Antibody variants against a Kribbella DUF2218 protein

The target is a DUF2218 domain-containing protein from Kribbella, possibly a single domain of it.

Target sequence: MPALEAHVETPRADRYRSQLTSHLSHGPGGLQVVSESADELVVDLGTATWTIRSTPDHLILHLEADDPGALEQQSTRVAHRVEQLGRRDSLAVVWAAVG

Starting antibody Fv, each chain numbered sequentially: VH: EVQLQQSGTVLARPGASVKMSCKASGYTFNDYDMHWVKQRPGQGLEWIGTIWVDFGLPSYNQKFKGKAKLTAVTSASTAYMEVSSLTNEDSAVYYCTRSDFVTPYGMEYWGQGTSVTVSS VL: DVLMTQTPLSLPVSLGDQASISCRSSQSLVDSNGDTYLEWYLQKPGQSPKLLIYKESDRASGVPDRFSGSGSGTDFTLKISRVEAEDLGVYYCFQSKTTATFGGGTKLEIK

The predicted pose of the binder on its target:
């Protein structure tokens, strides 16, 4: 299954994951949460599955989809949302293929 | 200046459908989510649903599943709501309003409302 | 579903009085990060709703400091320290922790 992963360096990774969890699973337009734990959130985007993990110094974003076109489209949208949230820290999402 | 411009008043017959629009300006459309709210005459506010416009993913109040359909055309900075199988209980003012993804609390900007009247 | 109960339904006050409006949720509105998903809106006659308070107690841009919000997970209060004529209208509380729900509204009447 095609997949992309990004490791976003930040000393506030846990804080960003918590903010994403709050935005994605709570608010009026909450998305379908597949699973949630202390350091991981898995979200169904319809055409892709988005996994968000945190370590002390990295926010780890994983996307997988059956369709390579859907994967590319969703990776752009996910990167935009994460960079928007992390603008103050100049977060940058750089995707790498995983196999 | 942030503006949400809604489509005009609709007079409809029972059993028909209506599709109304909410055109956004003054901001980057994909940075915000769009919500829809119903208010019948002399009554309170009722949340219908929300669409993540960049993902095209709607979420609905259970009461409105199958009644309302939320879509968006990002190239036109426009969100749409279609209300189907109209009855007198669908006669209402319908508002669109946005929320900030970065600060997800608070719907600060509202459209002017679209009035729908269903009569035979 | 989260139920939101507002009291009173109607609140007559004189100009300059303090006003207090209550809202109760059937479930806690506090998430695991300590954020409270409670907002207050004012709808003046003939107008769209306007955001007053978000996150239980934070005033929206341009909202006078005579408006203050407070609460405890399930019990919330909006206070207006000195009611002015422009404050006339219907006040709604709103939760967005589990989908979304408006309260039934409280009509502030200047009298």
């Amino acid at each position: 299954m095609p997949a992309l992963e990004a490791h976003v360096e930040t000393p506030r990774a846990d804080r960003y994951r918590s903010q994403l969890t709050s935005h994605l699973s709570h608010g009026p337009g909450g998305l379908q949460v597949v699973s949630e734990s202390a350091d991981e959130l898995v979200v169904d985007l319809g055409t892709a599955t988005w996994t968000i993990r945190s370590t002390p110094d990295h926010l780890i974003l994983h996307l997988e989809a059956d369709d390579p076109g859907a994967l590319e489209q969703q990776s752009t949208r996910v990167a935009h949302r994460v960079e928007q949230l992390g603008r103050r820290d100049s977060l940058a999402v750089v995707w790498a293929a995983v196999g | 200046e942030v503006q949400l411009q809604q489509s005009g008043t609709v007079l409809a017959r029972p059993g028909a459908s209506v599709k109304m629009s909410c055109k956004a300006s003054g901001y980057t459309f994909n940075d915000y989510d769009m919500h829809w709210v119903k208010q019948r005459p002399g009554q309170g506010l009722e949340w219908i649903g929300t669409i993540w416009v960049d993902f095209g993913l709607p979420s609905y109040n259970q009461k409105f599943k199958g009644k309302a359909k939320l879509t968006a055309v990002t190239s036109a900075s426009t969100a749409y709501m279609e209300v189907s199988s109209l009855t007198n209980e669908d006669s209402a003012v319908y508002y669109c309003t946005r929320s900030d993804f970065v600060t997800p609390y608070g719907m600060e900007y509202w459209g002017q409302g679209t009035s729908v009247t269903v009569s035979s | 579903d989260v139920l939101m109960t507002q009291t009173p339904l109607s609140l007559p006050v004189s100009l300059g009085d303090q006003a207090s409006i209550s809202c109760r949720s059937s479930q806690s509105l506090v998430d695991s990060n300590g954020d409270t998903y409670l907002e207050w809106y004012l709808q003046k006659p003939g107008q769209s709703p306007k955001l007053l308070i978000y996150k239980e107690s934070d005033r929206a841009s341009g909202v006078p400091d005579r408006f203050s919000g407070s609460g405890s997970g399930t019990d919330f209060t909006l206070k207006i320290s000195r009611v002015e004529a422009e404050d006339l209208g219907v006040y709604y509380c709103f939760q967005s922790k589990t989908t979304a729900t408006f309260g039934g509204g409280t009509k502030l009447e200047i009298k």

All structures and outcomes here come from computer modelling, not measurement.

Trial 1. Heavy Phe55 rests against target Leu45, Gln74, Arg77, Val78 and Arg81, and heavy Leu57 against target Leu31 and Leu45. Would you expect heavy p.Phe55Ile + p.Leu57Tyr to help the starting binder engage the target?

Prediction: No, it should greatly hinder engagement, so the starting design remains the running best. No reliable complex emerges. Branched isoleucine or bulky tyrosine may fit this largely hydrophobic patch poorly.

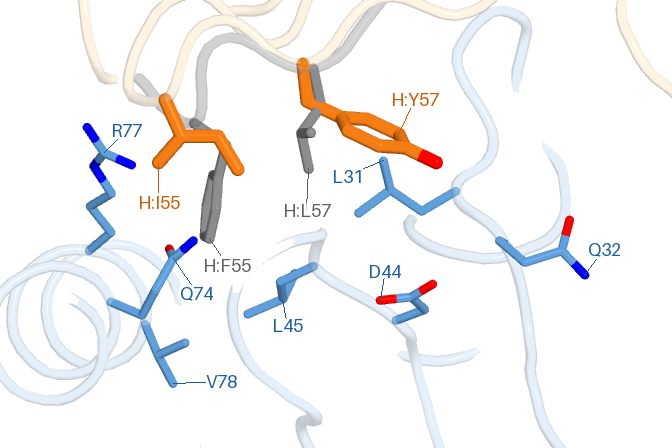
Heavy p.Phe55Ile + p.Leu57Tyr laid onto the earlier pose near target Leu31, Leu45 and Val78, with old side chains gray, new ones orange and target residues blue. Dashes in these pictures mark polar contacts in a single prediction; the text counts only contacts that most of the models share.

Trial 2. Heavy Phe101 touches target His23 and Arg81, with a backbone hydrogen bond to His23. Light Lys97 grazes target Ser25 and His26, and light Thr99 grazes Gly27 and Pro28. Heavy p.Phe101Ile + light p.Lys97Tyr + light p.Thr99Gly: keep or toss, binding-wise?

Prediction: Keep; modelled binding improves, and this becomes the running best. Heavy Ile101 retains only target Arg81, and light Gly99 stays marginal. Light Tyr97 lies against target His26 and hydrogen-bonds to it through its backbone. That ring contact may help, though no replacement is isolated.

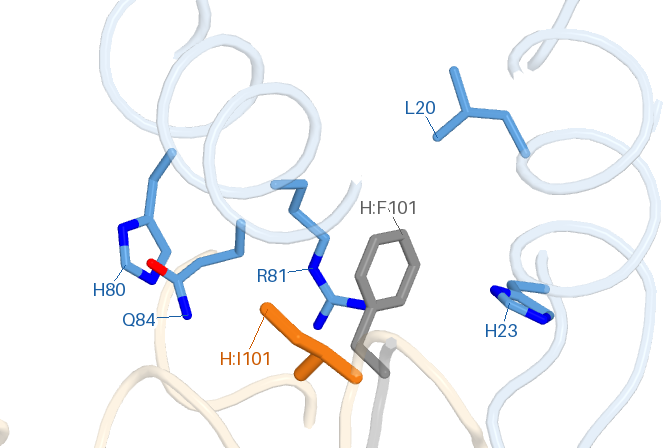
Heavy p.Phe101Ile near target His23 and Arg81.

Trial 3. Heavy Trp52 touches target Leu24, Gly29, Leu31 and Arg81 and hydrogen-bonds to the Gly29 backbone. Heavy Phe55 spans target Leu45 and the Arg77 helix, while heavy Ile101 meets Arg81. How does heavy p.Trp52Phe + p.Phe55Leu + p.Ile101Ser stack up against the running best?

Prediction: Roughly level, and it is not adopted. Heavy Phe52 covers target Gly29 to Leu31, heavy Leu55 holds Arg77, Val78 and Arg81, and heavy Ser101 still meets Arg81. A new salt bridge from heavy Asp31 to target Arg87 may offset the reduced packing.

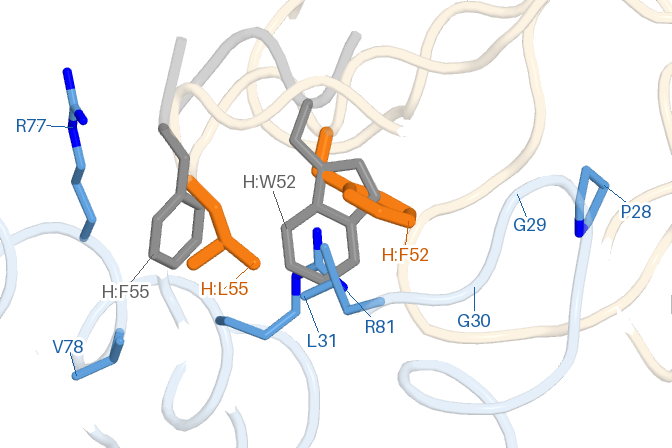
Heavy p.Trp52Phe + p.Phe55Leu near target Gly29, Leu31 and Val78.

Trial 4. Heavy Thr50 sits against target Pro28 and Gly29; light Asp35 has no lasting contact. Does heavy p.Thr50Tyr + light p.Asp35Ser make a better or a worse binder?

Prediction: A much worse binder, so it is dropped. Heavy Tyr50 adds a hydrogen bond to the target Gly29 backbone, but heavy Trp52 loses Gly29 and light Phe94 loses Pro28. The ring may crowd this loop, although light Ser35, still out of contact, could matter indirectly.

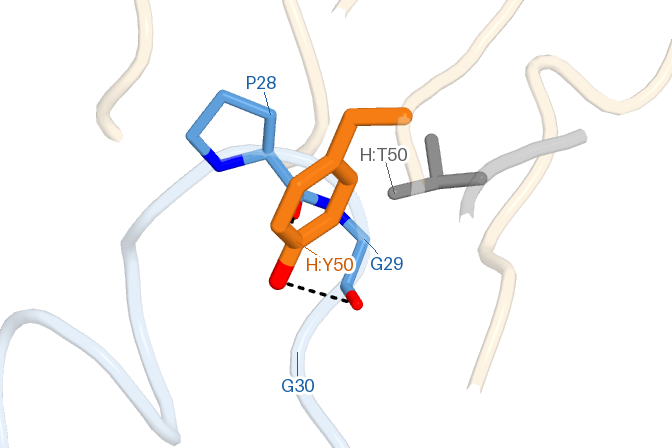
Heavy p.Thr50Tyr beside target Pro28, Gly29 and Gly30.

Trial 5. Heavy Trp52 bridges the target's Gly29 loop and Arg81. Light Ser96 touches target Gly27 and Pro28, which light Gly99 only brushes. What would heavy p.Trp52Gln + light p.Ser96Ala + light p.Gly99Lys do to target engagement?

Prediction: Probably no change, and the running best stands. Heavy Gln52 hydrogen-bonds to target Arg81 and the Gly29 backbone, perhaps compensating for the ring and a lost heavy Asp33 salt bridge to Arg81. Light Ala96 keeps a backbone-to-backbone bond with target Gly27, which needs no hydroxyl. Light Lys99 remains peripheral.

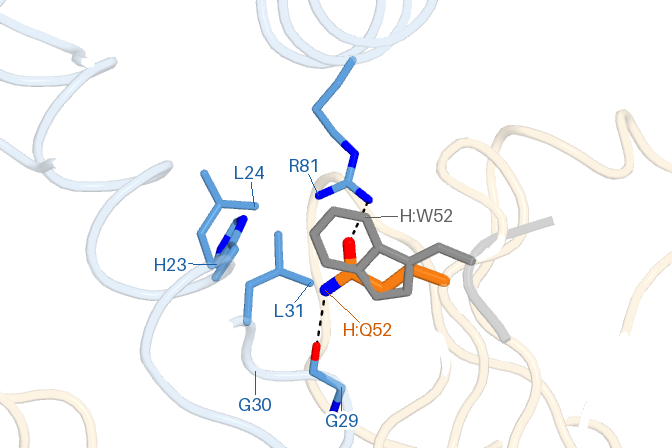
Heavy p.Trp52Gln near target Gly29, Leu31 and Arg81.

Trial 6. Heavy Phe55 lies against target Leu45 and the Arg77 helix, while light Phe94 and Ser96 both meet target Pro28. Should heavy p.Phe55Tyr + light p.Phe94Trp + light p.Ser96Arg bind worse than the running best?

Prediction: Yes, far worse, and it is discarded. The model finds no dependable placement. All three side chains grow, so crowding is plausible, but the responsible site is unclear.

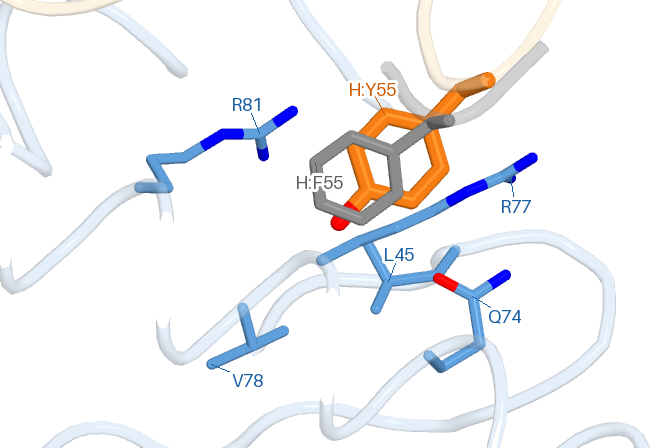
Heavy p.Phe55Tyr near target Leu45, Arg77 and Val78.

Trial 7. Heavy Asn30 just reaches target His80, and heavy Thr103 skims target His23. Would you expect heavy p.Asn30Ile + p.Thr103Ser to help engagement?

Prediction: Yes, it should help, and both carry forward. Heavy Ile30 settles against target His80, while heavy Ser103 makes no persistent contact. Nonpolar packing on the histidine ring is a plausible, unisolated cause.

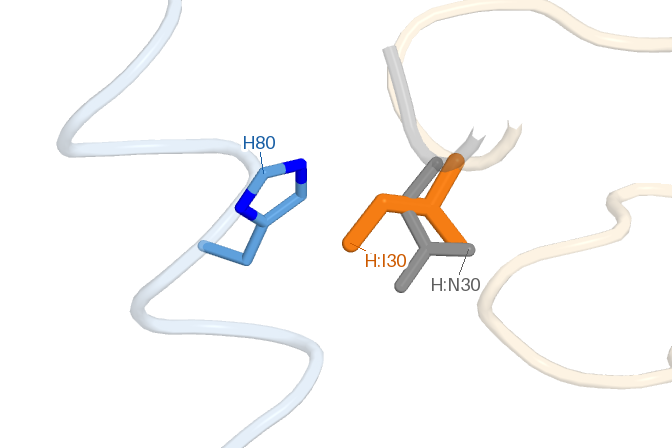
Heavy p.Asn30Ile beside target His80.

Trial 8. Heavy Val102 touches target Gln84 and Leu85. Light Tyr37 hydrogen-bonds to target Ser22 and touches His26 and Gly27; light Phe94 meets Pro28. Heavy p.Val102Thr + light p.Tyr37Phe + light p.Phe94Leu: keep or toss?

Prediction: Keep; computed binding improves, giving a new running best. Heavy Thr102 preserves valine's shape and contacts, and its hydroxyl may suit target Gln84. Light Phe37 keeps its packing without the hydrogen bonds. Light Leu94 leaves target Pro28, which heavy Met107 now touches. These contacts do not clearly explain the gain.

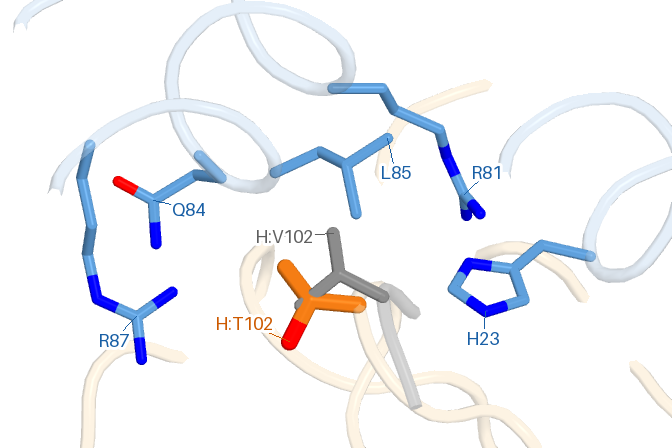
Heavy p.Val102Thr near target Gln84 and Leu85.

Trial 9. Heavy Trp52 touches target Leu24, Leu31 and Arg81, and heavy Leu57 touches Leu31. Heavy Asp100 has no steady partner; light Ser96 meets target Gly27 and Pro28. How does heavy p.Trp52Tyr + heavy p.Leu57Val + heavy p.Asp100Ser + light p.Ser96Gly compare with the running best?

Prediction: Behind it, and not retained. Heavy Tyr52 hydrogen-bonds to the target backbone from Gly29 to Leu31, heavy Val57 reaches Leu31 and Leu45, and heavy Ser100 stays unengaged. Light Gly96, heavy Trp47 and heavy Thr50 all lose target Pro28, which may outweigh the new bonds.

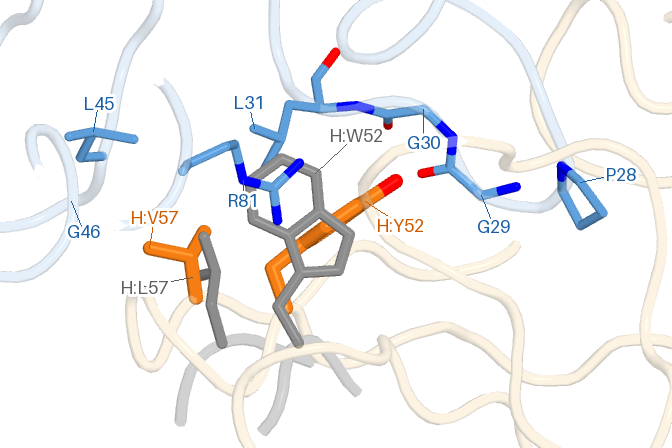
Heavy p.Trp52Tyr + p.Leu57Val near target Gly29, Leu31 and Leu45.

Trial 10. Heavy Asp54 forms a salt bridge with target Arg81, heavy Phe55 spans Leu45 and the Arg77 helix, and heavy Ile101 touches Arg81 and Gln84. Does heavy p.Asp54Glu + p.Phe55Leu + p.Ile101Pro give a better or a worse binder?

Prediction: A far worse one, which is set aside. Heavy Glu54 hydrogen-bonds to target His80, abandoning the salt bridge. Heavy Leu55 keeps only target Arg77, and heavy Pro101 only Arg81. Leucine was tolerated earlier, so suspicion falls on the longer acid or the rigid proline.

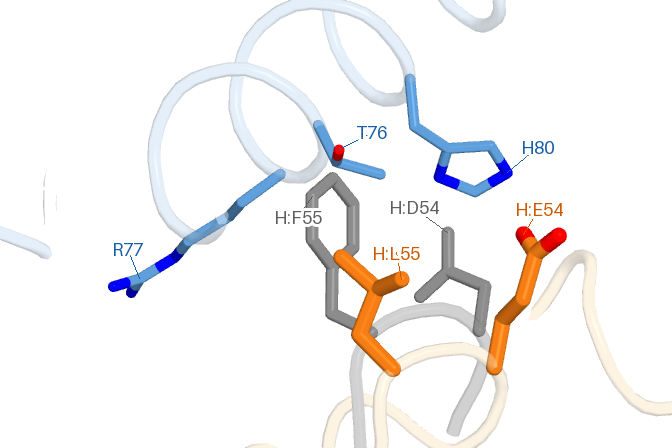
Heavy p.Asp54Glu + p.Phe55Leu near target Arg77 and His80, with the old binder laid onto the new pose.

Trial 11. Heavy Thr50 touches target Pro28 and Gly29, light Asn33 hydrogen-bonds to the Ser18 backbone, and light Tyr97 lies on His26. What would heavy p.Thr50Tyr + light p.Asn33Asp + light p.Tyr97His do to engagement?

Prediction: Probably weaken it, so the running best stays. The binder shifts: heavy Tyr50 hydrogen-bonds to target His23, light Asp33 forms a salt bridge with Arg15, and light His97 disengages. Heavy His35 and Trp47 lose target Pro28, again suggesting that tyrosine at heavy 50 disturbs the loop's seating.

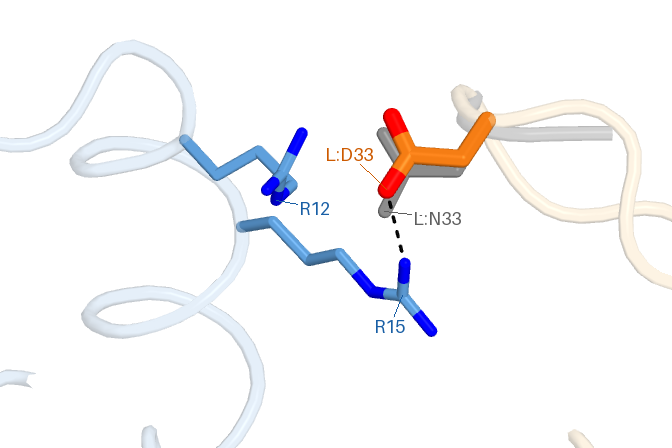
Light p.Asn33Asp near target Arg12 and Arg15, with the old binder laid onto the new pose.

Trial 12. Heavy Leu57 meets target Leu31, heavy Ile101 meets Arg81 and Gln84, heavy Ser103 grazes His23, and light Tyr97 covers His26. Should heavy p.Leu57Ala + heavy p.Ile101Leu + heavy p.Ser103Thr + light p.Tyr97Leu bind worse than the running best?

Prediction: Yes, much worse, and none is kept. No trustworthy pose results. Reduced packing against target Leu31 and His26 is a possible cause.

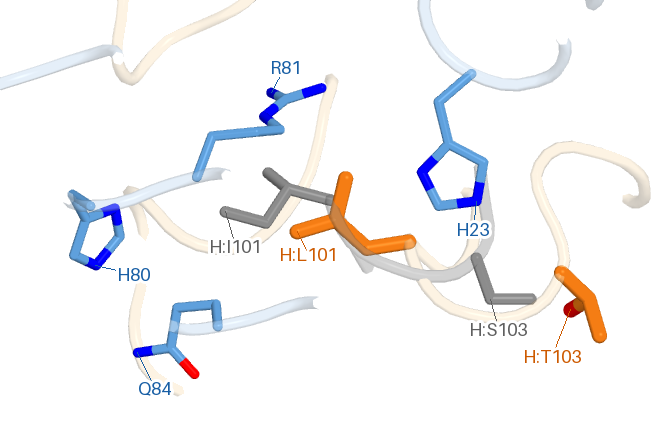
Heavy p.Ile101Leu + p.Ser103Thr near target His23, Arg81 and Gln84.

Trial 13. Heavy Ile101 touches target Arg81 and Gln84, heavy Tyr105 hydrogen-bonds to Ser22, and light Phe37 touches His26 and Gly27. Would you expect heavy p.Ile101Phe + heavy p.Tyr105Trp + light p.Phe37Tyr to help engagement?

Prediction: No, it should hinder engagement, and it is rejected. Heavy Phe101 reaches target Leu20, His23, Leu24 and Arg81, but heavy Trp105 trades the Ser22 bond for Gly27 contact, and light Tyr37 touches only His26. Broader packing may not repay the lost hydrogen bond.

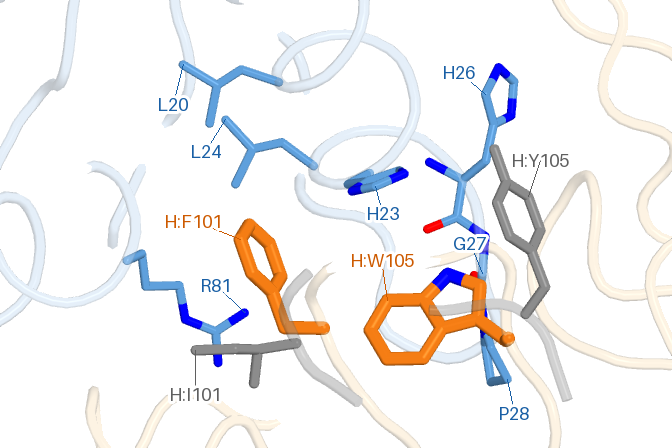
Heavy p.Ile101Phe + p.Tyr105Trp near target His23, Gly27 and Arg81.

Trial 14. Heavy Ile30 rests on target His80, and heavy Tyr105 hydrogen-bonds to target Ser22. Heavy p.Ile30Trp + p.Tyr105Gln: keep or toss?

Prediction: Toss; modelled binding worsens. Heavy Trp30 adds a hydrogen bond to target His80, but heavy Gln105 makes no lasting contact. Both replacements of heavy Tyr105 forfeit Ser22, suggesting that its long-reaching hydroxyl is useful.

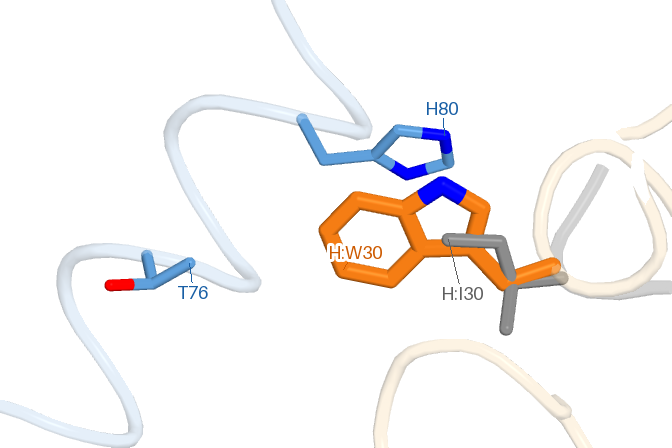
Heavy p.Ile30Trp near target Thr76 and His80.

Trial 15. Heavy Asp33 forms a salt bridge with target Arg81, which heavy Trp52 and Phe55 also touch, alongside Leu31 and Val78 respectively. Light Leu94 has no steady contact. How does heavy p.Asp33Asn + heavy p.Trp52Tyr + heavy p.Phe55Leu + light p.Leu94Phe stack up against the running best?

Prediction: Ahead of it, and all four carry forward. Heavy Asn33 hydrogen-bonds to target Arg81, heavy Tyr52 hydrogen-bonds to the Gly30 backbone, and heavy Leu55 packs against Arg77 and Val78. Light Phe94 regains target Pro28, whose backbone now bonds to heavy Thr50. Tyr52 and Leu55 also appeared in losing variants, so the benefit may depend on this combination holding the loop.

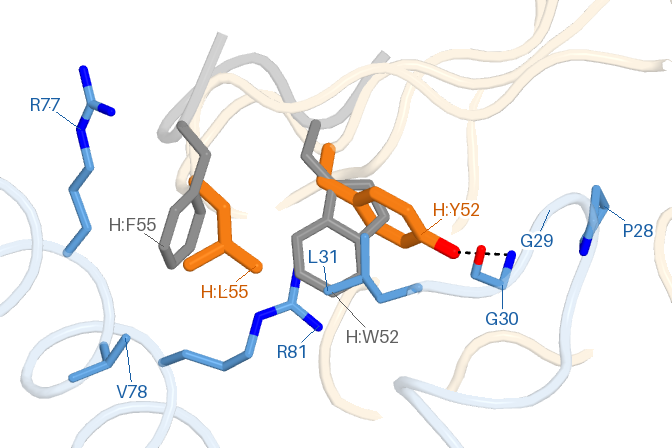
Heavy p.Trp52Tyr + p.Phe55Leu near target Gly30, Leu31 and Val78.

Trial 16. Heavy Ile30 touches target His80, heavy Asn33 and Asp54 both engage target Arg81, and heavy Pro104 meets target His23. Does heavy p.Ile30Val + p.Asn33Gly + p.Asp54Met + p.Pro104Gly make a better or a worse binder?

Prediction: A far worse binder, so it is dropped. No credible complex forms in the model. Removing both polar partners of target Arg81 is probably costly, and the glycines may loosen the binder's loops.

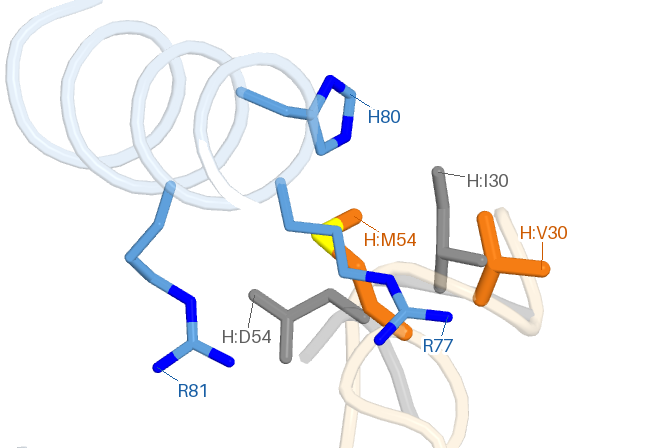
Heavy p.Ile30Val + p.Asp54Met near target Arg77, His80 and Arg81.

Trial 17. Heavy Asp31 hydrogen-bonds to target His80 and touches Gln84; heavy Val53 and light Thr98 lack steady contacts. What would heavy p.Asp31Asn + heavy p.Val53Thr + light p.Thr98Ser do to engagement?

Prediction: Probably nothing, and the running best stands. Heavy Asn31 keeps both contacts, suggesting that charge is unnecessary there. The other two remain unengaged.

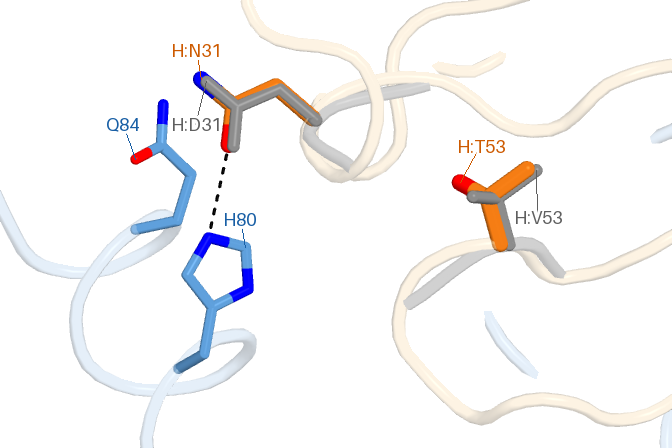
Heavy p.Asp31Asn + p.Val53Thr near target His80 and Gln84.

The overall best is the trial 15 design, which also inherits from trials 2, 7 and 8. It has a confidently modelled interface and is predicted to bind far better than the start.

Final sequence: VH: EVQLQQSGTVLARPGASVKMSCKASGYTFIDYNMHWVKQRPGQGLEWIGTIYVDLGLPSYNQKFKGKAKLTAVTSASTAYMEVSSLTNEDSAVYYCTRSDITSPYGMEYWGQGTSVTVSS VL: DVLMTQTPLSLPVSLGDQASISCRSSQSLVDSNGDTFLEWYLQKPGQSPKLLIYKESDRASGVPDRFSGSGSGTDFTLKISRVEAEDLGVYYCFQSYTGATFGGGTKLEIK

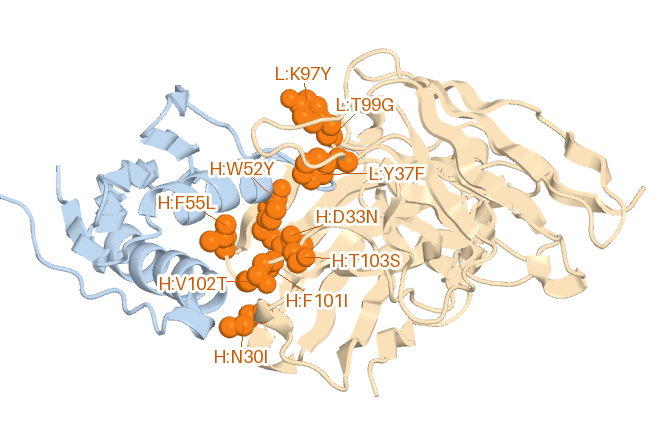
The final complex, target pale blue and binder pale orange, with side chains that differ from the start as orange spheres.

The predictions favor a binder that cradles the target's His26 to Leu31 loop while gripping the Arg77 to Leu85 helix, though grouped replacements make each preference an inference. Around the loop, they favor rings at heavy 35 and 47 and light 37, 94 and 97, small side chains at heavy 50 and light 96, and leucine at heavy 57. Heavy 52 tolerates several side chains, with tyrosine bonding to the loop backbone in the best design.

On the helix, they favor aspartate at heavy 54 and a polar partner at heavy 33 for target Arg81. Packing comes from leucine or phenylalanine at heavy 55, isoleucine at heavy 30 and 101, and threonine at heavy 102, while heavy 31 hydrogen-bonds to target His80. Light Asp31 and Asn33 supply hydrogen bonds to target Ser22 and Ser18.

The predictions disfavor bulk at heavy 50, replacing heavy Asp54, Leu57 or Tyr105 or light Tyr97, and new contacts gained at the cost of the hold on target Pro28.